Student: The target is a Cytophagales toxin of the VapC family, from a type II toxin-antitoxin system.

Target sequence, possibly a single domain: MGTAYLLDTNAISKGLRGLFSEDGLAFFRSVVDTEANFSVITRIELLGFNPEDSKTEQTFQLFISEGYEYELTEEIVQATINLRKTVKIKLPDAIIAATALVHKMTLVSDNDTDFLRVPKLKYVNPARL

Starting minibinder, 63 residues: DEEEEIRRLFENKEFSDEDVIELYREYKRRGVSEELLSYFKRLSFRFFIRRGKLELLVDAINE

Modelled complex:
């Protein structure tokens, strides 16, 4: 089994809306074709804050229903607590980073500012491919 | 089994976008089990993700 990826909210939104370059979209599609992993936090953000038309919302709903969701386990809670003691990072992003760390996944996101500061986190930004 | 047959259909590289959508509609019309329709939808999801055309499946689902 090769590298496993965890997708954050913006990576999913941009990937599904075609808002990456050709290389970024090819990467996004290859990741999702293998396994679309995301945090429960990402489901909340993607479906809870979407001012888009009904077609976009239905697309996000389909994606969530067909992907693999990682729940907020005690192990992830503890990893999040520890991360926030050492990195100034918002709670939703800390949980997503901790999920990737606990499950040894590479995080796929366009939020370089926050995630490049997380120690030991493997990270890919499709916008920079 | 029925899931294996569906998987083999998707391995057929002759499928067009329209073929997959029409087969989805056919399964809905036939009233196949919810489990089988969900499995077909999952394979269709991956098919359209690879092609960058997931919106076509969304349209068919919400007809």

Where is the site?

Tutor: On the target's helices, where hydrophobic Val32, Leu62 and Phe63 lie among charged residues such as Asp33, Lys55 and Glu66. The binder faces it with helices 3 and 4. All structures and binding changes here come from computer prediction, not measurement.

Student: Each mutant builds on the best binder so far, the working design. How do Arg46Thr and Val58His change binding?

Tutor: They sharply erode predicted binding. Arg46 in helix 3 hydrogen-bonds to the backbone of target Asp33, and Val58 in helix 4 rests against target Lys55, Gln58 and Thr59. Threonine may be too short and histidine too bulky, but the mutant cannot be placed reliably, so its contacts are unknown.

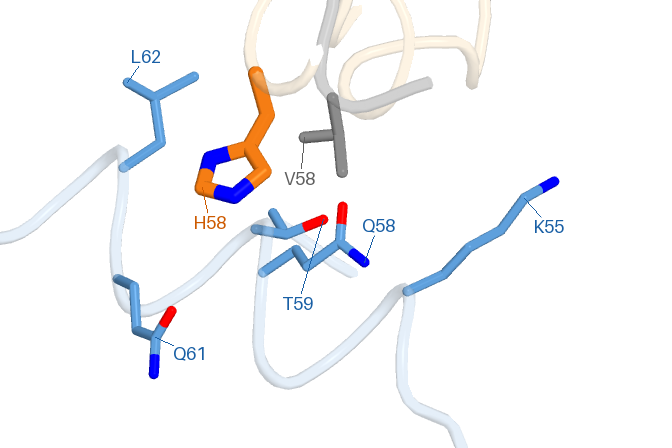
Val58His near target Lys55, Gln58, Thr59 and Leu62, with the old side chain gray, the new one orange and target residues blue. In every panel, a dashed line is a polar contact in that particular model; the text counts only contacts that most of the models share.

Student: Can Phe45Leu with Gly52Lys out-bind the working design?

Tutor: No, it is predicted to fall far short, with no dependable binding position. Phe45 in helix 3 covers target Val32, Leu62, Phe63 and Glu66, a patch leucine may underfill. Loop residue Gly52 only grazes target Arg29, but lysine could stiffen the turn or bring like charges together.

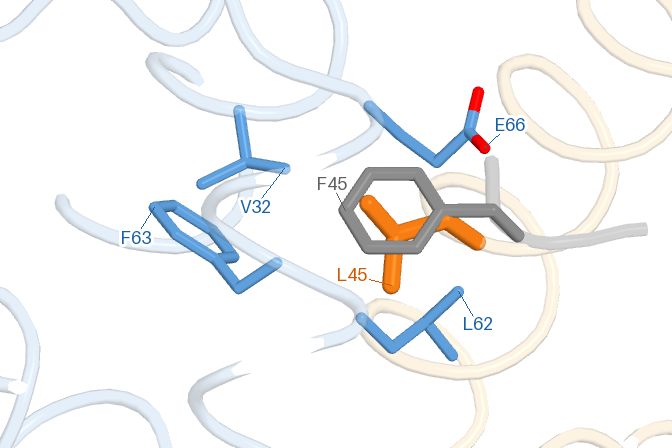
Phe45Leu beside target Val32, Leu62, Phe63 and Glu66.

Student: Is Lys41Asp with Arg42Leu and Ile49Ala beneficial, detrimental or neutral?

Tutor: Highly detrimental in the prediction, and the docking becomes uncertain. Along helix 3, Lys41 leans on target Leu62, Arg42 brushes Glu66, and Ile49 meets Arg29 and Val32. The mutations remove positive charge near a target acid and shrink a hydrophobic contact, and either could matter.

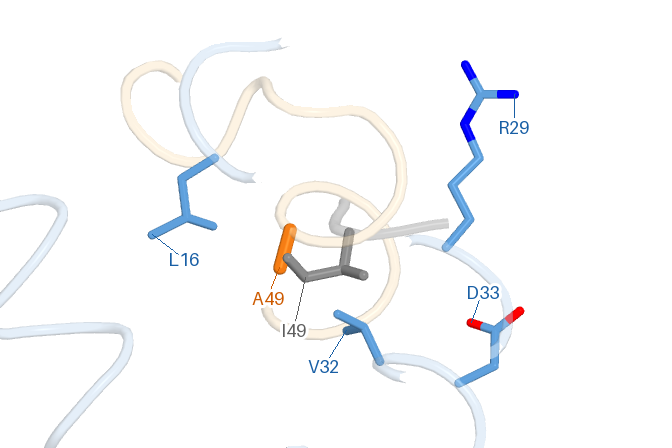
Ile49Ala near target Leu16, Arg29, Val32 and Asp33.

Student: What do Arg50Tyr and Leu54Arg do to binding?

Tutor: Predicted binding drops steeply, and no trustworthy complex emerges. Arg50 in helix 3 forms a salt bridge with target Asp33, which tyrosine cannot replace. Leu54 in helix 4 lies against target Leu62, probably a poor neighbor for a charge.

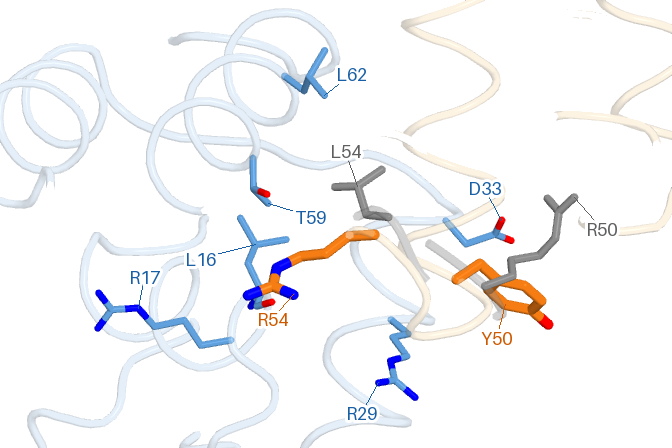
Leu54Arg and Arg50Tyr near target Arg29, Asp33, Thr59 and Leu62.

Student: Can Ser16Thr with Asn62Ala beat the working design?

Tutor: No, the prediction is about a tie. Binder position 16, in a loop, makes no lasting target contact either way. Asn62 in helix 4 hydrogen-bonds to target Gln58, which alanine only skims, so that bond seems dispensable.

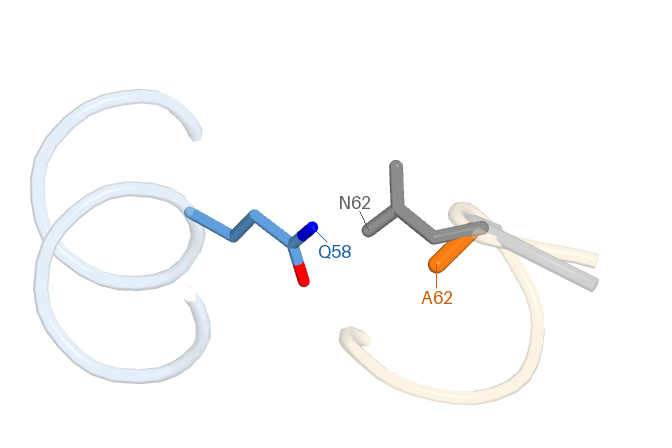
Asn62Ala next to target Gln58.

Student: Which label fits Arg50Tyr with Asp59Gln?

Tutor: Detrimental, by a wide predicted margin. Tyr50 gives up the salt bridge to target Asp33 and only brushes it and Arg29. In helix 4, Gln59 loses the salt bridge Asp59 makes with target Lys55. With both charge pairs gone together, neither can take the blame alone.

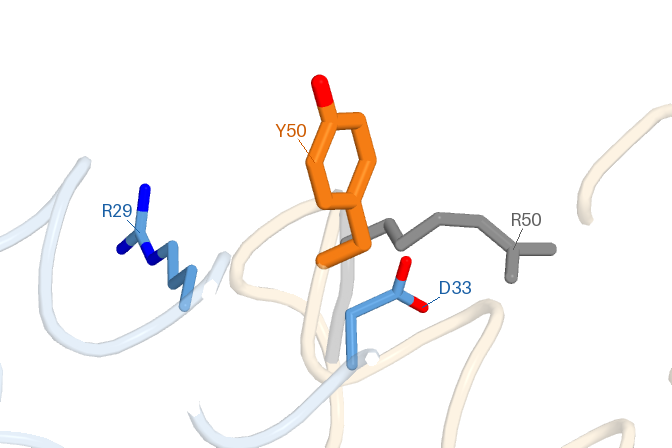
Arg50Tyr beside target Arg29 and Asp33.

Student: How do Lys41Arg, Arg42Leu and Asp59Trp affect binding?

Tutor: They badly erode predicted binding and leave the binder's placement unresolved. Position 41, by target Leu62, stays positive, but Leu42 offers no charge to target Glu66, and a large ring replaces the partner of target Lys55. Any of these could contribute.

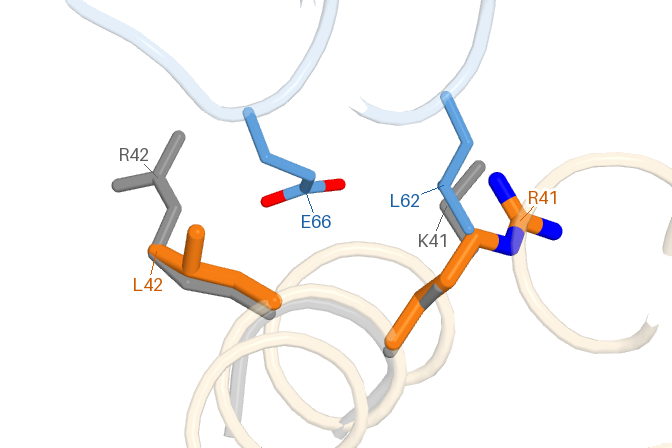
Arg42Leu and Lys41Arg near target Leu62 and Glu66, with the mutant laid onto the earlier design's pose.

Student: Can Arg7Glu with Val58Ala out-bind the working design?

Tutor: Yes, it is predicted to, and it becomes the working design. Position 7 in helix 1 has no stable target contact before or after. Ala58 keeps target Gln58 and Thr59 but trades Lys55 for Leu62. Binder Arg42 gains a hydrogen bond to the backbone of target Glu66, and Leu54 reaches Phe63, while Phe45 leaves Leu62. The smaller side chain may let the helices settle closer, though Arg7Glu could also contribute.

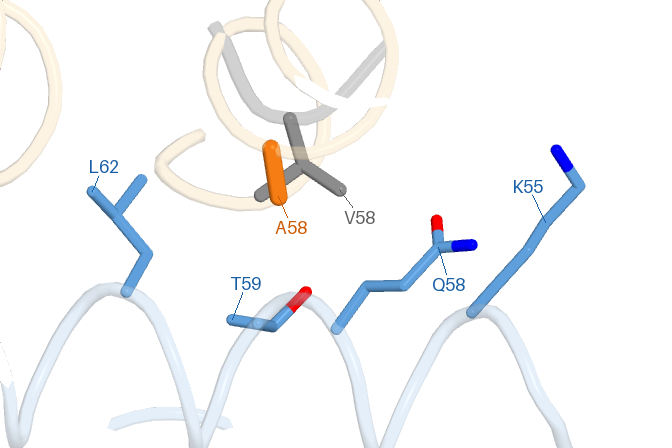
Val58Ala among target Lys55, Gln58, Thr59 and Leu62.

Student: How would you label Leu57Phe with Asp59Ala and Asn62Ala?

Tutor: Neutral, as predicted, so none is kept. In helix 4, Phe57 rests on target Leu62 as leucine does, and Ala62 still meets target Gln58. Ala59 drops the salt bridge to target Lys55, suggesting that this pair adds little.

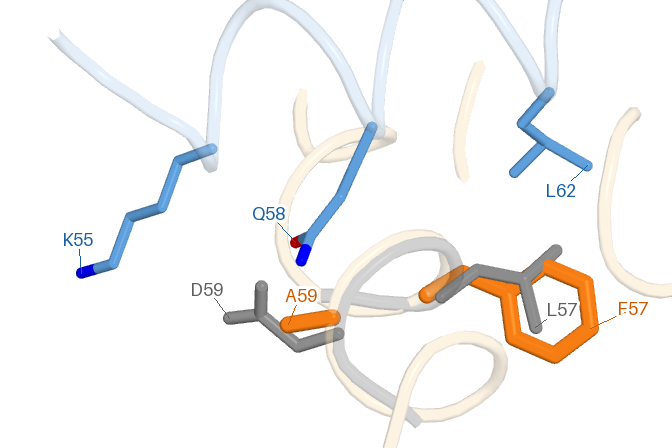
Asp59Ala and Leu57Phe near target Lys55, Gln58 and Leu62.

Student: What happens to binding with Arg50Tyr and Leu54Asn?

Tutor: It is predicted to weaken greatly, with no reliable fit. Leu54 now nestles against target Thr59, Leu62 and Phe63, a largely nonpolar surface that probably suits asparagine poorly. Tyrosine again removes the charge facing target Asp33.

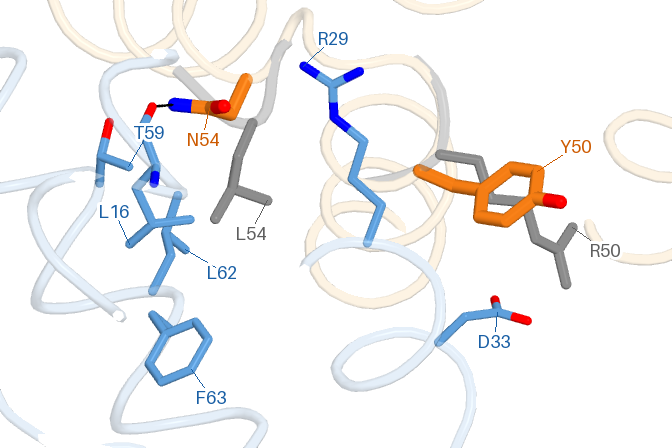
Leu54Asn and Arg50Tyr near target Asp33, Thr59, Leu62 and Phe63.

Student: Can Phe45Trp with Gly52Trp surpass the working design?

Tutor: No, its predicted binding is far weaker and its position uncertain. Phe45 fits against target Val32, Phe63 and Glu66, where tryptophan may be too large. Yet both mutants at position 45 also replace Gly52, so the loop near target Arg29 could be the trouble.

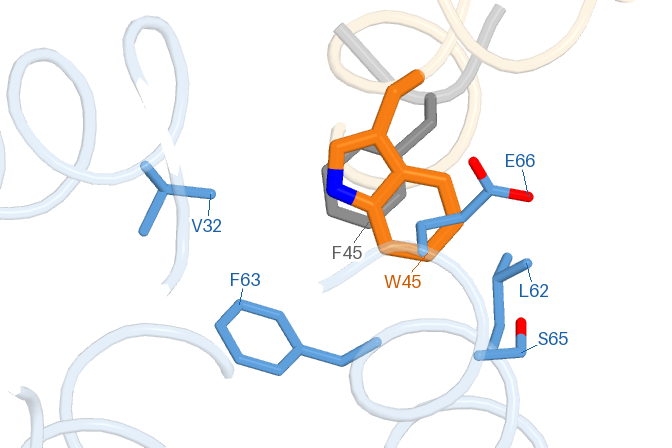
Phe45Trp near target Val32, Leu62, Phe63 and Glu66, with the mutant laid onto the earlier design's pose.

Student: Which label suits Ile49Val with Arg50Lys and Asn62Ser?

Tutor: Detrimental, according to the prediction. Val49 keeps target Arg29 and Val32 but loses the reach to Phe63 that Ile49 now has. Lys50 touches target Asp33 without a salt bridge, and Ser62 only grazes target Gln58. Even conservative swaps can apparently cost useful contacts.

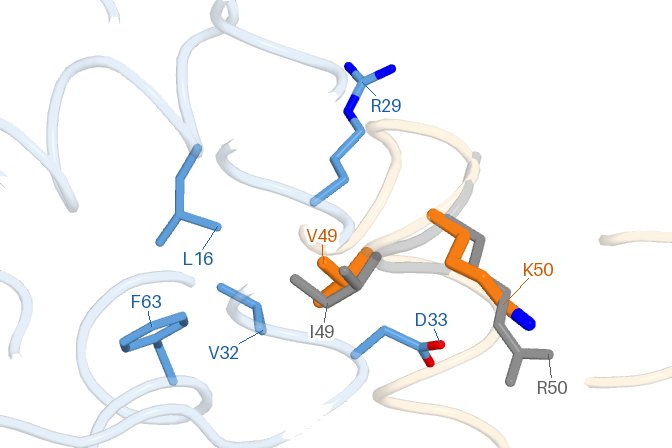
Ile49Val and Arg50Lys near target Arg29, Val32, Asp33 and Phe63.

Student: How do Arg42Tyr, Arg50Asn and Glu55Arg change binding?

Tutor: They erode predicted binding severely. Tyr42 loses arginine's salt bridge and backbone hydrogen bond to target Glu66, and Asn50 loses the bridge to Asp33. Binder Phe45 also slips off target Val32, and Ile49 off Arg29. In helix 4, Glu55 only skims target Thr59, whereas Arg55 meets Lys55 and hydrogen-bonds to Thr56, seemingly too little to compensate.

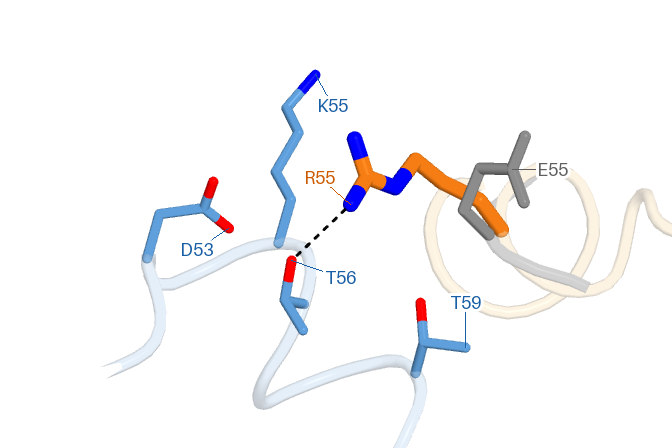
Glu55Arg near target Asp53, Lys55, Thr56 and Thr59.

Student: Can Phe40Tyr with Ile49Met and Asp59Ala out-bind the working design?

Tutor: Yes, in the prediction, and all three are carried forward. Met49 keeps target Val32 and exchanges Arg29 and Phe63 for Leu16 and Phe28. Its long, flexible chain plausibly suits this hydrophobic area, though its effect is not isolated. Position 40 in helix 3 makes no sustained target contact either way. Ala59 gives up the bridge to target Lys55, and Arg46 loses its hydrogen bond to the backbone of target Asp33.

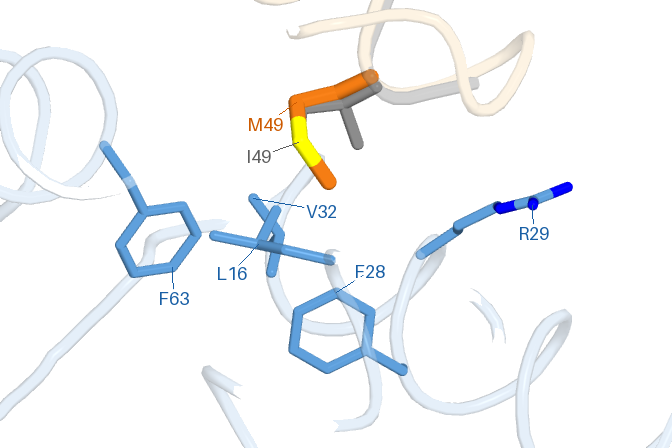
Ile49Met among target Leu16, Phe28, Arg29, Val32 and Phe63.

Student: Is Arg42Leu with Leu54Lys beneficial, detrimental or neutral?

Tutor: Strongly detrimental by prediction, with no credible docking. Leucine cannot supply Arg42's polar bonds to target Glu66, and lysine puts a charge where Leu54 meets target Thr59, Leu62 and Phe63. Both changes look costly.

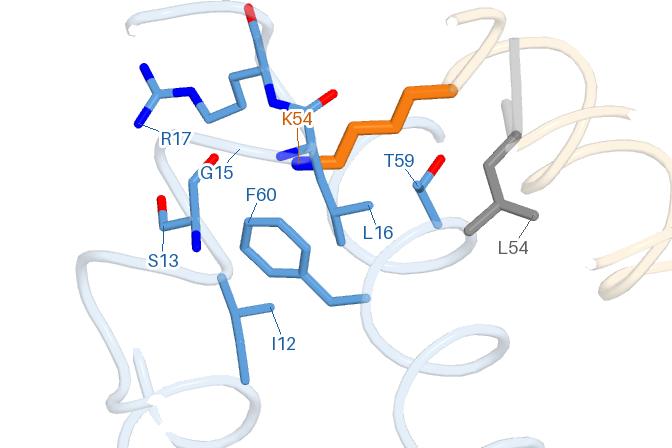
Leu54Lys near target Leu16, Arg17, Thr59 and Phe60, with the mutant laid onto the earlier design's pose.

Student: What do Arg50Leu and Glu55Met do to binding?

Tutor: Predicted binding falls sharply, and the arrangement is in doubt. Glu55 has only a glancing contact with target Thr59, so the likelier cause is losing Arg50's salt bridge to target Asp33.

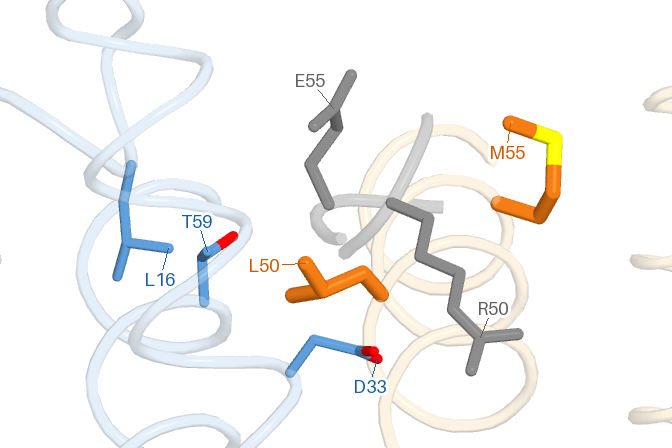
Arg50Leu and Glu55Met near target Leu16, Asp33 and Thr59, with the mutant laid onto the earlier design's pose.

Student: Can Met49Leu with Ala59Ser beat the working design?

Tutor: No, it is predicted to fall short. Leu49 holds target Val32 but misses Leu16 and Phe28, while Ser59 brushes target Gln58 just as alanine does. Binder Arg42 loses its bonds to target Glu66, and Phe45 shifts from Val32 to Leu62. Leucine's shorter, branched shape may unsettle helix 3.

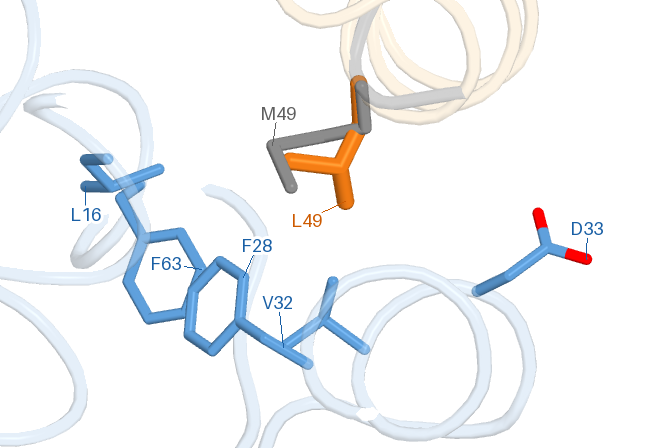
Met49Leu near target Leu16, Phe28, Val32 and Phe63.

Student: Which design comes out best overall?

Tutor: The one carrying Arg7Glu, Phe40Tyr, Ile49Met, Val58Ala and Asp59Ala. Its modelled interface is confident, and its predicted binding is far better than the start's.

Final sequence: DEEEEIERLFENKEFSDEDVIELYREYKRRGVSEELLSYYKRLSFRFFMRRGKLELLAAAINE

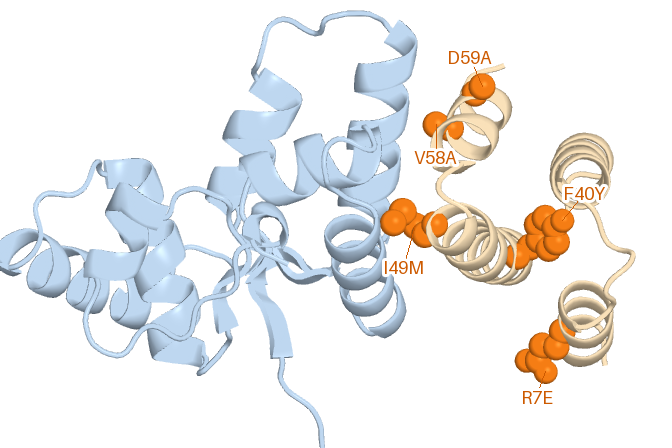
The whole final complex, with the target pale blue, the binder pale orange and side chains that differ from the start as orange spheres.

Student: So what does this target want from a binder?

Tutor: The predictions favor a hydrophobic center flanked by positive charge. In the center, binder Phe45 covers target Val32 and Phe63, and Met49 reaches Leu16 and Phe28. Leu54, Leu57, a small Ala58 and Ile61 gather around target Leu62. On the flanks, binder Lys41 and Arg42 pair with target Glu66, and Arg46 and Arg50 with Asp33. The polar bonds from binder positions 59 and 62 appear optional.

The predictions disfavor replacing Arg42 or Arg50, putting polar or charged residues at 54, shortening 49, adding bulk at 58, and changing Phe45 together with Gly52. Since every mutant combines mutations, each of these preferences remains an inference.